# Shaping a minibinder against a Conyzicola peroxiredoxin

We start with an 81-residue helical minibinder, lying with two of its helices against a loop-rich face of a thioredoxin-dependent peroxiredoxin from Conyzicola.

Here is the target: MLTAGTAAPAFTLTDSAGRAVSLADFAGEWLVFWWYPEANSSGCSLQAAALDRAYDELGAAGVRIVGASFNSAGENGEFSEDAALRYPLLSDPERVAGTAYEVVREPGAPFEKKPFRYTYLIDPDGVIAHAEDANELPLGTYGEHMLEVVAAVRADRV

And here is the starting binder: QHYRKMTEAEGKKYLEDVAENMPKEFQKKLAEYLKVLNEDKAEALQLGQELIAEAKKAVEEGKLKEEDYKSFAAIINLAFD

Computed backbone of the complex, before any changes:
Amino acid sequence: MLTAGTAAPAFTLTDSAGRAVSLADFAGEWLVFWWYPEANSSGCSLQAAALDRAYDELGAAGVRIVGASFNSAGENGEFSEDAALRYPLLSDPERVAGTAYEVVREPGAPFEKKPFRYTYLIDPDGVIAHAEDANELPLGTYGEHMLEVVAAVRADRV
Amino acid sequence: QHYRKMTEAEGKKYLEDVAENMPKEFQKKLAEYLKVLNEDKAEALQLGQELIAEAKKAVEEGKLKEEDYKSFAAIINLAFD
């Protein structure tokens, strides 16, 4: 897992509509960049909906949300539609971004073909401000948790 | 983090070991979670999240170590990756 103070690796990935989305598109804003193991799985659906419930509050605080996984753009599109998500889901089927963000699991690990459930908070300068394993946390209140993380990170910078 | 390298059987034992020092109602809920985990994923997810919330409360009350809570939560949530 990448650590706070690390430059966030550049990425250009495809959203569910086939549009290119890059890290540079969020320059000057805060970004919650969360990785999920599998589109439409029960754990991922719970976490995605919890983040969406915090969408307006995060947005009002200048924080964008982007999800990513090794799923296809089509699978991510179905997931986004099924969960009624207001933020984009990015497809990394070749694991290029996933490798750079250290979300690829060890050979022989449980669910080895899926990314880790890691979340990165990236600051306006493209630096990782916070990194966590969301599997160590309640998934159903993950949006409320992320609001607290953002507040704590910003308080420590003042 | 040792829980990332646990087998399914090792993970189950870890959950049960953490639960030994928890109230009897928590132990009953863990047993129900383990019973339905491979039978009803929706019910298992709900029970798992309730167990995580109760373990978090136990940390706040000084009755459970934070590292044990984090490992407990991760082993439960891994089943829904």
């Amino acid at each position: 897992m990448l650590t706070a103070g690390t430059a966030a690796p550049a990425f250009t990935l495809t959203d569910s509509a086939g549009r290119a989305v890059s890290l540079a598109d969020f320059a000057g804003e805060w970004l919650v960049f969360w990785w999920y193991p599998e589109a439409n799985s029960s754990g991922c659906s719970l976490q995605a909906a919890a983040l969406d419930r915090a969408y307006d509050e995060l947005g009002a605080a200048g924080v964008r949300i982007v999800g990513a996984s090794f799923n296809s753009a089509g699978e991510n599109g179905e997931f986004s539609e099924d969960a009624a998500l207001r933020y984009p889901l990015l497809s990394d089927p070749e694991r290029v971004a996933g490798t750079a963000y250290e979300v690829v699991r060890e050979p022989g690990a449980p669910f080895e073909k899926k990314p880790f459930r890691y979340t990165y908070l990236i600051d306006p300068d493209g630096v990782i401000a916070h990194a966590e394993d969301a599997n160590e946390l309640p998934l159903g209140t993950y949006g409320e948790h992320m609001l607290e993380v953002v507040a704590a990170v910003r308080a420590d910078r003042v | 983090q040792h829980y990332r390298k646990m087998t399914e059987a090792e993970g189950k034992k870890y959950l049960e070991d953490v639960a030994e020092n928890m109230p009897k109602e928590f132990q009953k809920k863990l047993a129900e979670y383990l019973k339905v985990l491979n039978e009803d994923k929706a019910e298992a997810l709900q029970l798992g999240q309730e167990l995580i919330a109760e373990a978090k409360k136990a940390v706040e009350e000084g009755k459970l170590k934070e590292e044990d809570y984090k490992s407990f939560a991760a082993i439960i949530n891994l089943a829904f990756d």

The binder's third helix rests on the target's Ser42, Leu46 and Pro138. Its fourth follows the target's loop from Asn135 to Leu139 and ends near Phe111, while its N-terminal loop reaches the target's Asp133 and Glu136. All these structures, and all the shifts in binding we discuss, are computed rather than measured. We compare each candidate with the best design so far, which we call the reference.

## Glycine in place of Ala74

The binder's Ala74, in the fourth helix, touches the target's Asn135 and Glu136 and shares a backbone hydrogen bond with Asn135. With glycine here, predicted affinity improves, and this becomes our reference. The backbone bond survives, although the packing disappears and the binder's Tyr3 loses its bond to Glu136. Perhaps the helix sits more comfortably against the loop without a methyl group in between.

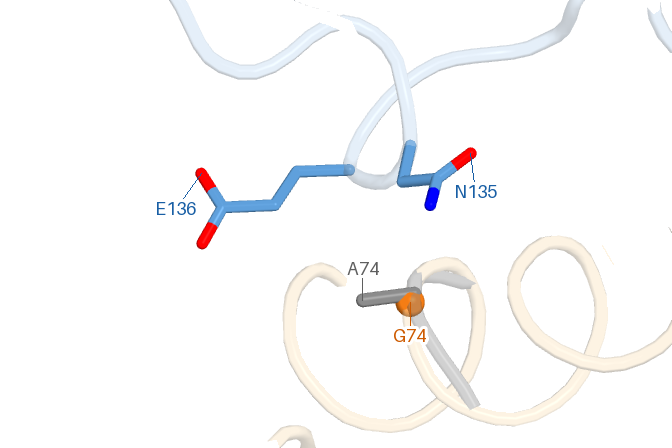
Glycine in place of Ala74 beside the target's Asn135 and Glu136, with the old side chain gray, the new one orange and target residues blue. Each close-up shows one of several predicted models, with close polar atoms joined by dashes; the discussion ignores those that don't recur across predictions.

## Asparagine, histidine, alanine and glutamine in place of Tyr3, Arg4, Leu45 and Asn77

Now we change four binder residues together. Tyr3 and Arg4 engage the target's Asp133, Leu45 lies on its Ser42 and Leu46, and Asn77 hydrogen-bonds to its backbone at Asn135 and Leu137. The predicted outcome is a large loss of affinity, so we keep the reference. No reliable binding arrangement emerges, and we cannot single out a cause.

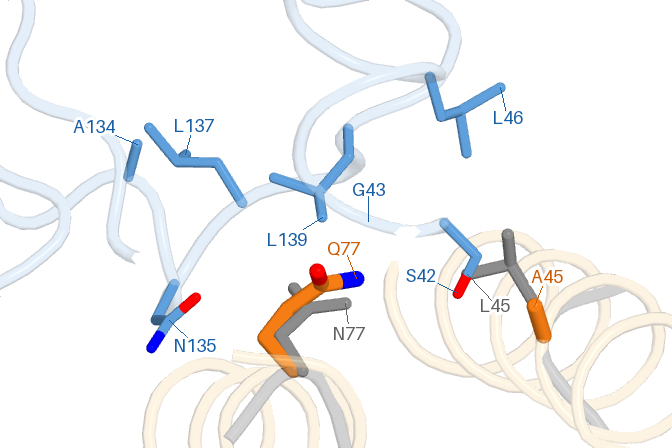
Glutamine in place of Asn77 and alanine in place of Leu45, laid onto the earlier pose near the target's Ser42, Leu46, Asn135 and Leu137.

## Tyrosine in place of Asn77

Take the binder's Asn77 alone, which also nestles against the target's Asn135 and Leu139. With tyrosine, the modelled interface is far less stable, and the reference stays. The binder's placement becomes uncertain. A short amide can both donate and accept hydrogen bonds along an exposed backbone, and a bulky ring probably cannot reproduce that fit.

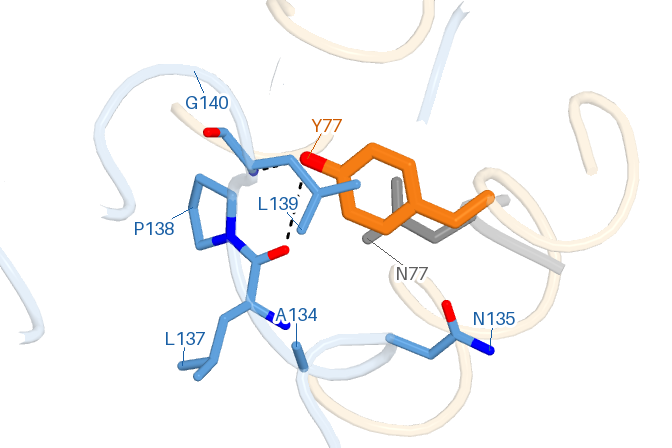
Tyrosine in place of Asn77, with the target's Asn135, Leu137 and Leu139.

## Glutamate in place of Lys56

The binder's Lys56, on the third helix, only grazes the target's Pro138. Reversing its charge leaves predicted affinity about the same, and we do not adopt the change. Glutamate rests against the proline, but with no charged partner in contact, the sign seems to matter little.

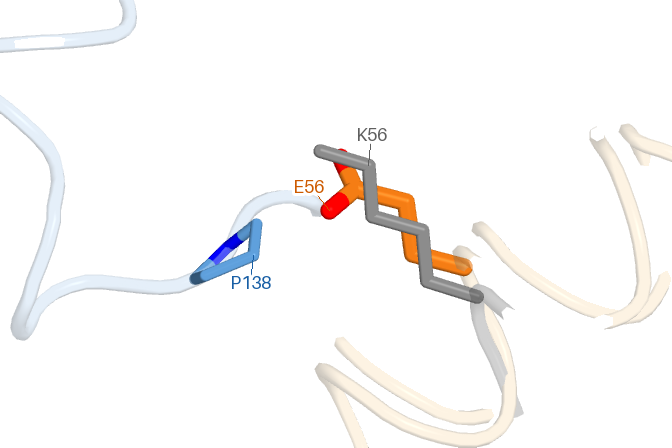
Glutamate in place of Lys56, next to the target's Pro138.

## Threonine, valine, leucine and valine in place of Tyr3, Leu45, Gln49 and Leu78

On the binder, Tyr3 bonds to the target's Asp133, Leu45 and Gln49 share its Leu46, and Leu78 meets its Phe111. Gln49 also bonds to the backbone of the target's Leu139. We get a large predicted loss of affinity and set the candidate aside. It finds no convincing pose. Shorter side chains and a missing amide could each contribute, but we cannot separate them.

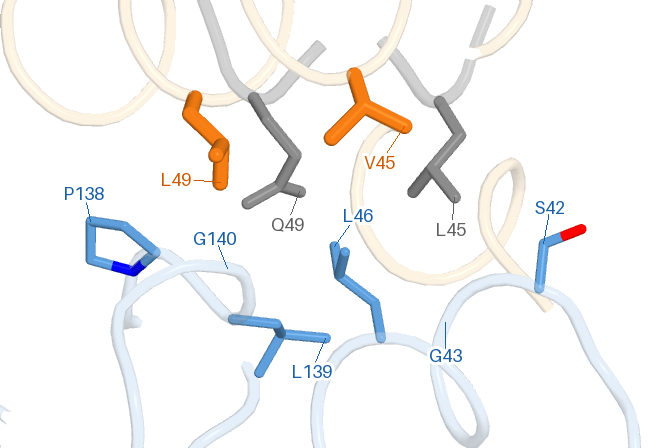
Leucine in place of Gln49 and valine in place of Leu45, near the target's Ser42, Leu46 and Leu139.

## Tyrosine in place of Lys70

The binder's Lys70, on the fourth helix, lies along the target's Glu136. After the change to tyrosine, the interface is expected to be less stable, so lysine stays. The ring touches the same glutamate, and the contacts alone do not explain the decline.

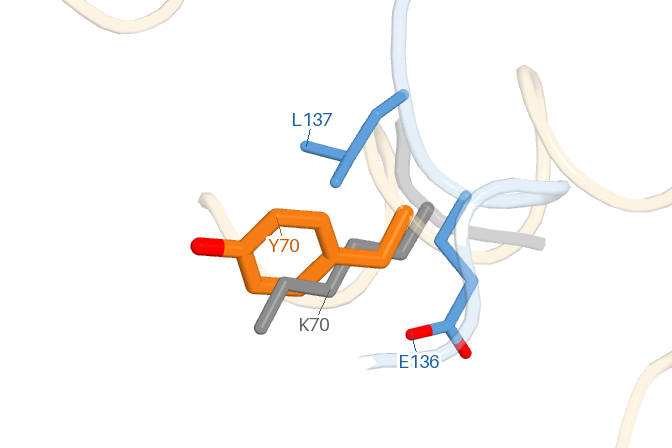
Tyrosine in place of Lys70, beside the target's Glu136 and Leu137.

## Asparagine in place of Asp81

At the binder's C terminus, Asp81 forms salt bridges with the target's Arg105 and Arg117, bonds to Lys114 and Asn135, and touches Pro37 and Phe111. Asparagine improves predicted affinity, and we have a new reference. It keeps the Phe111 contact, hydrogen-bonds to the target's Glu38, and uses its backbone to bond to Ser41 and Arg117. The binder's Tyr3 also regains its bond to Glu136. The salt bridges are gone, but a neutral amide may better suit a site containing both charges.

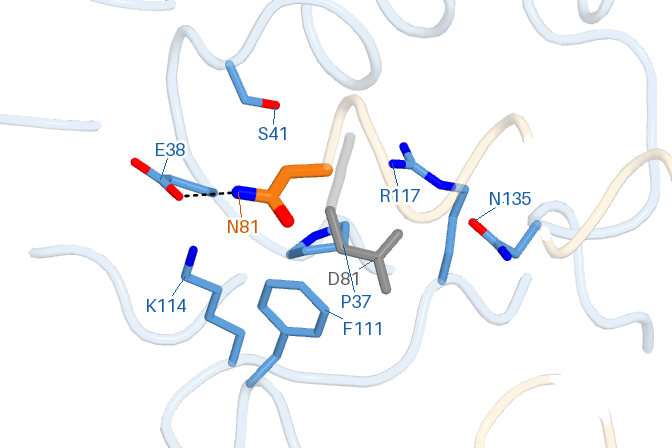
Asparagine in place of Asp81, among the target's Glu38, Ser41, Phe111 and Arg117.

## Proline in place of Asn77

We return to the binder's Asn77 and its bonds to the target's backbone at Asn135 and Leu137. With proline, the prediction is a large loss of affinity, and we discard it. There is no trustworthy pose to inspect. Like tyrosine, proline lacks the side-chain amide, and it may also distort the helix.

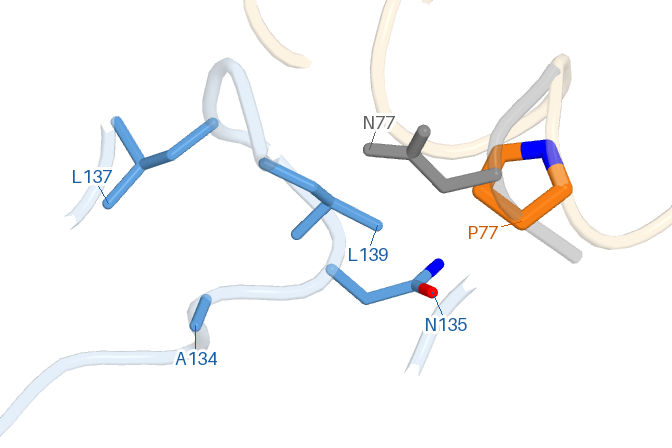
Proline in place of Asn77, laid onto the earlier pose by the target's Asn135, Leu137 and Leu139.

## Phenylalanine in place of Leu45

The binder's Leu45 covers the target's Ser42 and Leu46. With phenylalanine, the computed interface is much less stable, and leucine remains. The ring keeps those neighbours and adds the target's Gly43. Elsewhere, the binder's Asn81 gains contact with Pro37 but loses its bond to Glu38. The extra bulk may shift how the binder sits.

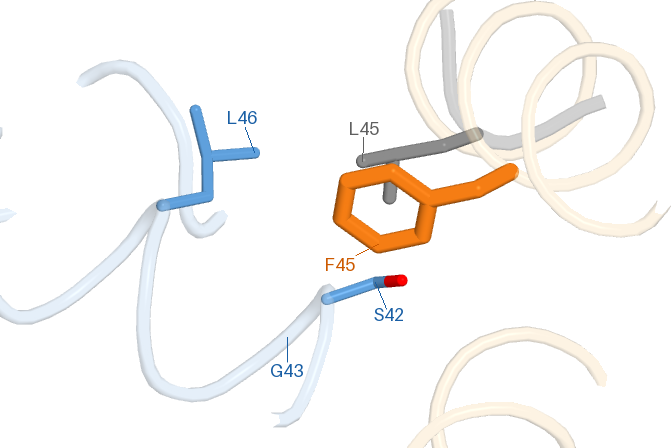
Phenylalanine in place of Leu45, against the target's Ser42, Gly43 and Leu46.

## Leucine, lysine, phenylalanine and glutamine in place of Asn21, Glu39, Tyr69 and Asn81

The binder's Asn21 and Glu39 make no lasting target contact, and its Tyr69 only skims the target's Glu136 to Pro138. Its Asn81 bonds to the target's Glu38, Ser41 and Arg117 and touches Phe111. Together the changes raise predicted affinity, and all four enter the reference.

Leu21 and Lys39 still have no steady partner, and Phe69 remains marginal. Gln81 now lies against the target's Pro37 and Phe111 and bonds to Arg105, while the binder's Lys56 settles onto Pro138. The longer amide is a tempting explanation, but no candidate isolates it.

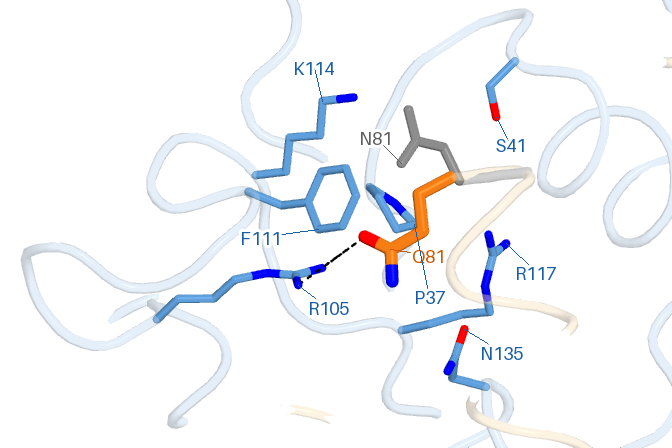
Glutamine in place of Asn81, with the target's Pro37, Arg105 and Phe111.

## Phenylalanine in place of Gln81

That same binder glutamine combines packing on the target's Pro37 and Phe111 with a bond to Arg105. Phenylalanine brings a predicted loss of affinity, so we retain glutamine. The ring touches the target's Pro37, Phe111 and Lys114, and new backbone bonds reach Ser41, Ser42 and Gly43. However, the Arg105 bond disappears, and the binder's Leu78 leaves Phe111. The added contacts apparently do not make up for those losses.

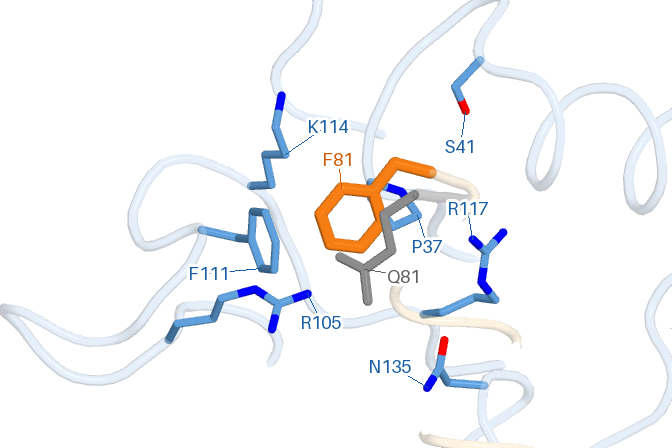
Phenylalanine in place of Gln81, near the target's Pro37, Ser41, Phe111 and Lys114.

## Glutamate in place of Ile52

The binder's Ile52, on the third helix, sits on the target's Pro138. With glutamate, the interface is predicted to be less stable, and the reference holds. The contact persists, and the binder's Phe69 also closes on the proline. A carboxylate probably pays for shedding water against a nonpolar ring that offers no hydrogen bond in return.

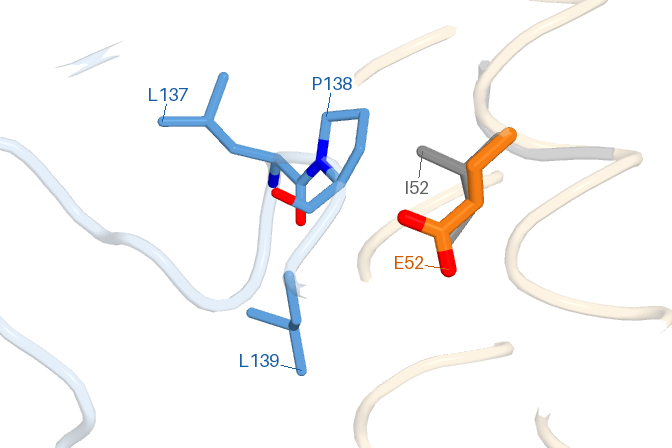
Glutamate in place of Ile52, beside the target's Pro138.

## Histidine in place of Leu78

Near the end of the fourth helix, the binder's Leu78 leans on the target's Phe111. Histidine lowers predicted affinity, and we leave it behind. It still meets Phe111, but the binder's Tyr3 moves its hydrogen bond from Glu136 to Asp133, and Gly74 loses its bond to Asn135. A polar ring may fit this greasy spot less well and unsettle the neighbouring contacts.

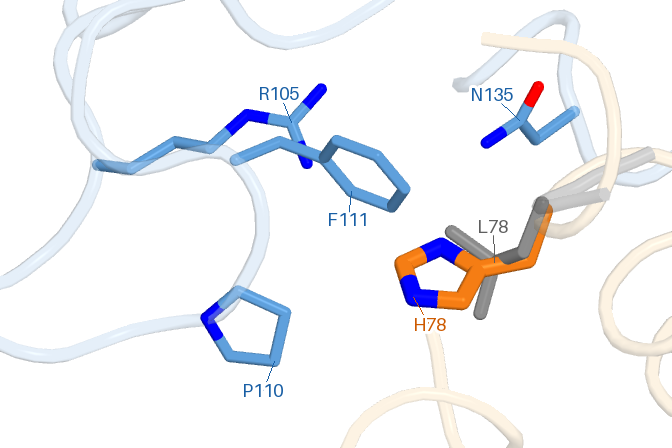
Histidine in place of Leu78, with the target's Pro110, Phe111 and Asn135.

## Arginine in place of Tyr3

In the reference, the binder's Tyr3 bonds to the target's Asn135 and Glu136 and lies against the latter. For arginine, the prediction is a large loss of affinity, so tyrosine stays. Despite the acidic residues nearby, arginine finds no stable partner. The binder's Arg4 also loses the target's Asp133 and Phe116, while Lys5 picks up Pro110. This suggests that tyrosine holds the N-terminal loop in position.

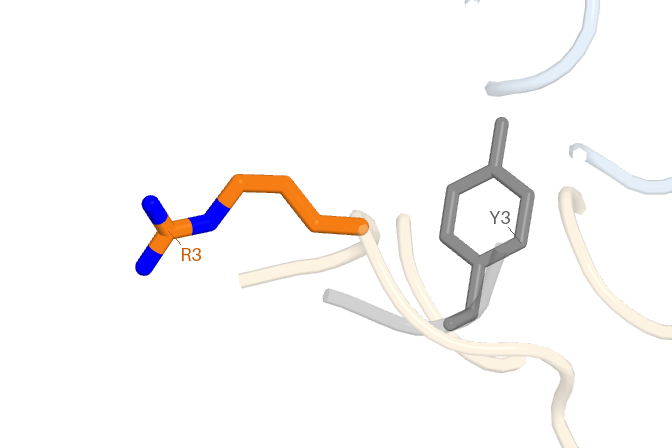
Arginine in place of Tyr3, with the old binder laid onto the new pose and no target residue close enough to draw.

## Aspartate in place of Gly74

The binder's Gly74 bonds to the target's Asn135 through its backbone. With aspartate, the modelled interface is far less stable, and the reference is unchanged. Aspartate adds hydrogen bonding to Asn135, but brings its negative charge close to the target's Asp133, and the binder's Tyr3 loses its hold on Asn135 and Glu136. Crowding and repulsion probably both contribute.

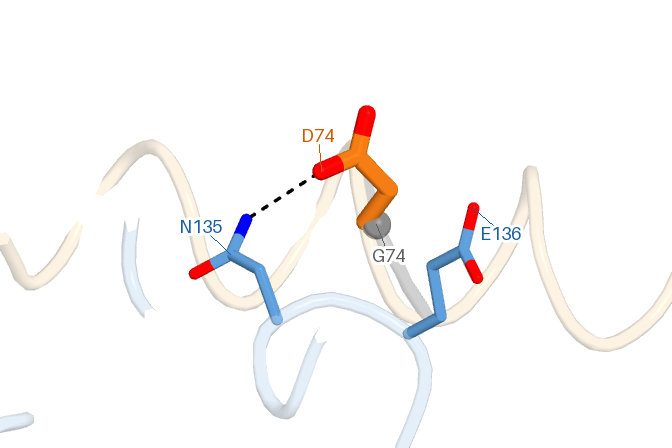
Aspartate in place of Gly74, by the target's Asn135 and Glu136.

## Methionine in place of Gly74

Now we put an uncharged side chain at that same backbone contact with the target's Asn135. Predicted affinity declines, and we keep glycine. Methionine retains a backbone bond and presses on Asn135 and Glu136, but the binder's Tyr3 loses its Asn135 bond and its packing on Glu136. Alanine, aspartate and methionine all fare worse than glycine, which suggests there is little room here.

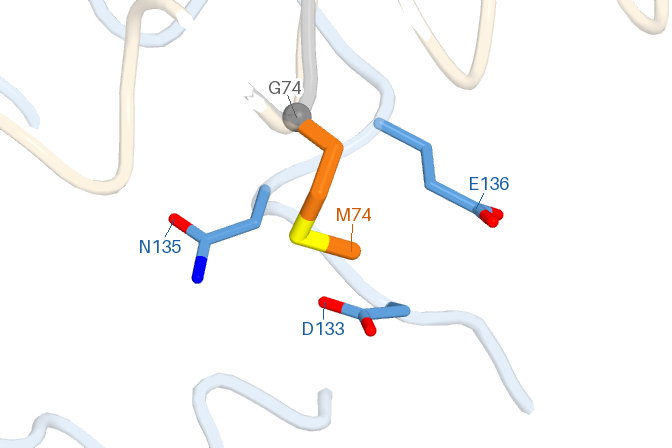
Methionine in place of Gly74, near the target's Asp133, Asn135 and Glu136.

## Histidine in place of Tyr3

Here a smaller ring replaces the binder tyrosine that engages the target's Asn135 and Glu136. The result is a large predicted loss of affinity, and we pass it over. Histidine makes no lasting contact, and the binder's Arg4 again lets go of the target's Asp133 and Phe116. It seems that neither histidine nor arginine can match tyrosine's long ring tipped with a hydroxyl.

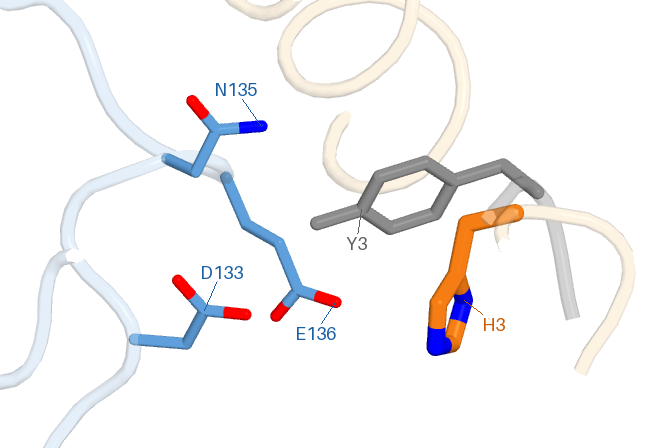
Histidine in place of Tyr3, with the target's Asp133, Asn135 and Glu136.

## Histidine in place of Lys70

We revisit the binder's Lys70, resting on the target's Glu136. With histidine, the interface is expected to be about as stable as before, and the reference stands. Histidine keeps the contact and adds a bond to the glutamate's backbone. Since it is tolerated and tyrosine is not, size may matter more here than a positive charge.

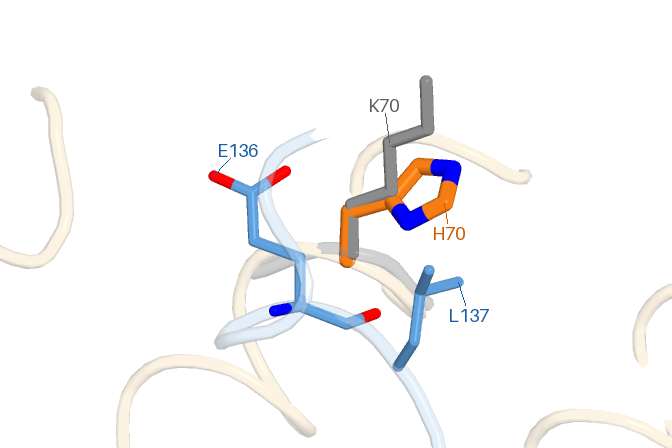
Histidine in place of Lys70, beside the target's Glu136 and Leu137.

## The resulting design

Our best design carries Leu21, Lys39, Phe69, Gly74 and Gln81. It is predicted to bind far better than the start, with a confidently modelled interface.

Here is its sequence: QHYRKMTEAEGKKYLEDVAELMPKEFQKKLAEYLKVLNKDKAEALQLGQELIAEAKKAVEEGKLKEEDFKSFAGIINLAFQ

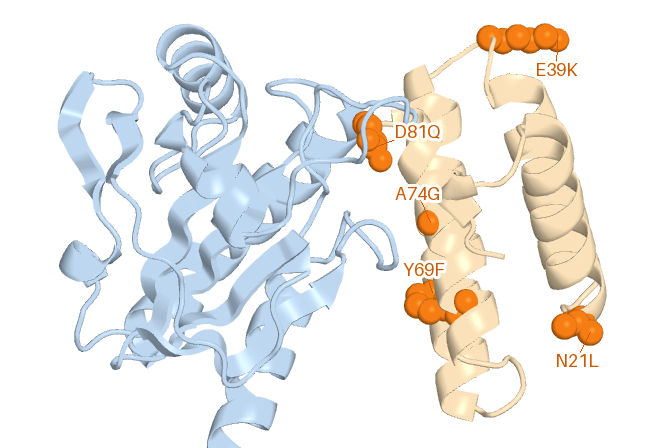
The whole final complex, with the target pale blue, the binder pale orange and the side chains that differ from the start as orange spheres.

## What this target wants

The predictions favor a close fit along the target's loop from Asn135 to Leu139. On the binder, that means asparagine at 77 to bond to the backbone, glycine at 74 to leave room, and tyrosine at 3, which appears to keep Arg4 paired with the target's Asp133. Gln49 also bonds to the target's backbone, though we never change it alone.

Around that polar centre, they favor aliphatic side chains: the binder's Leu45 on the target's Leu46, Ile52 on Pro138, and Leu78 on Phe111. At binder position 81 they favor a neutral amide over an acid or an aromatic ring. Position 56 accepts either charge, and 70 accepts lysine or histidine.

They advise against a side chain at 74, a large ring at 45, 70 or 77, proline at 77, arginine or histidine at 3, an acid at 52 and histidine at 78. Above all, they favor preserving the contacts that position the binder, since added contacts at one spot often come with losses at another.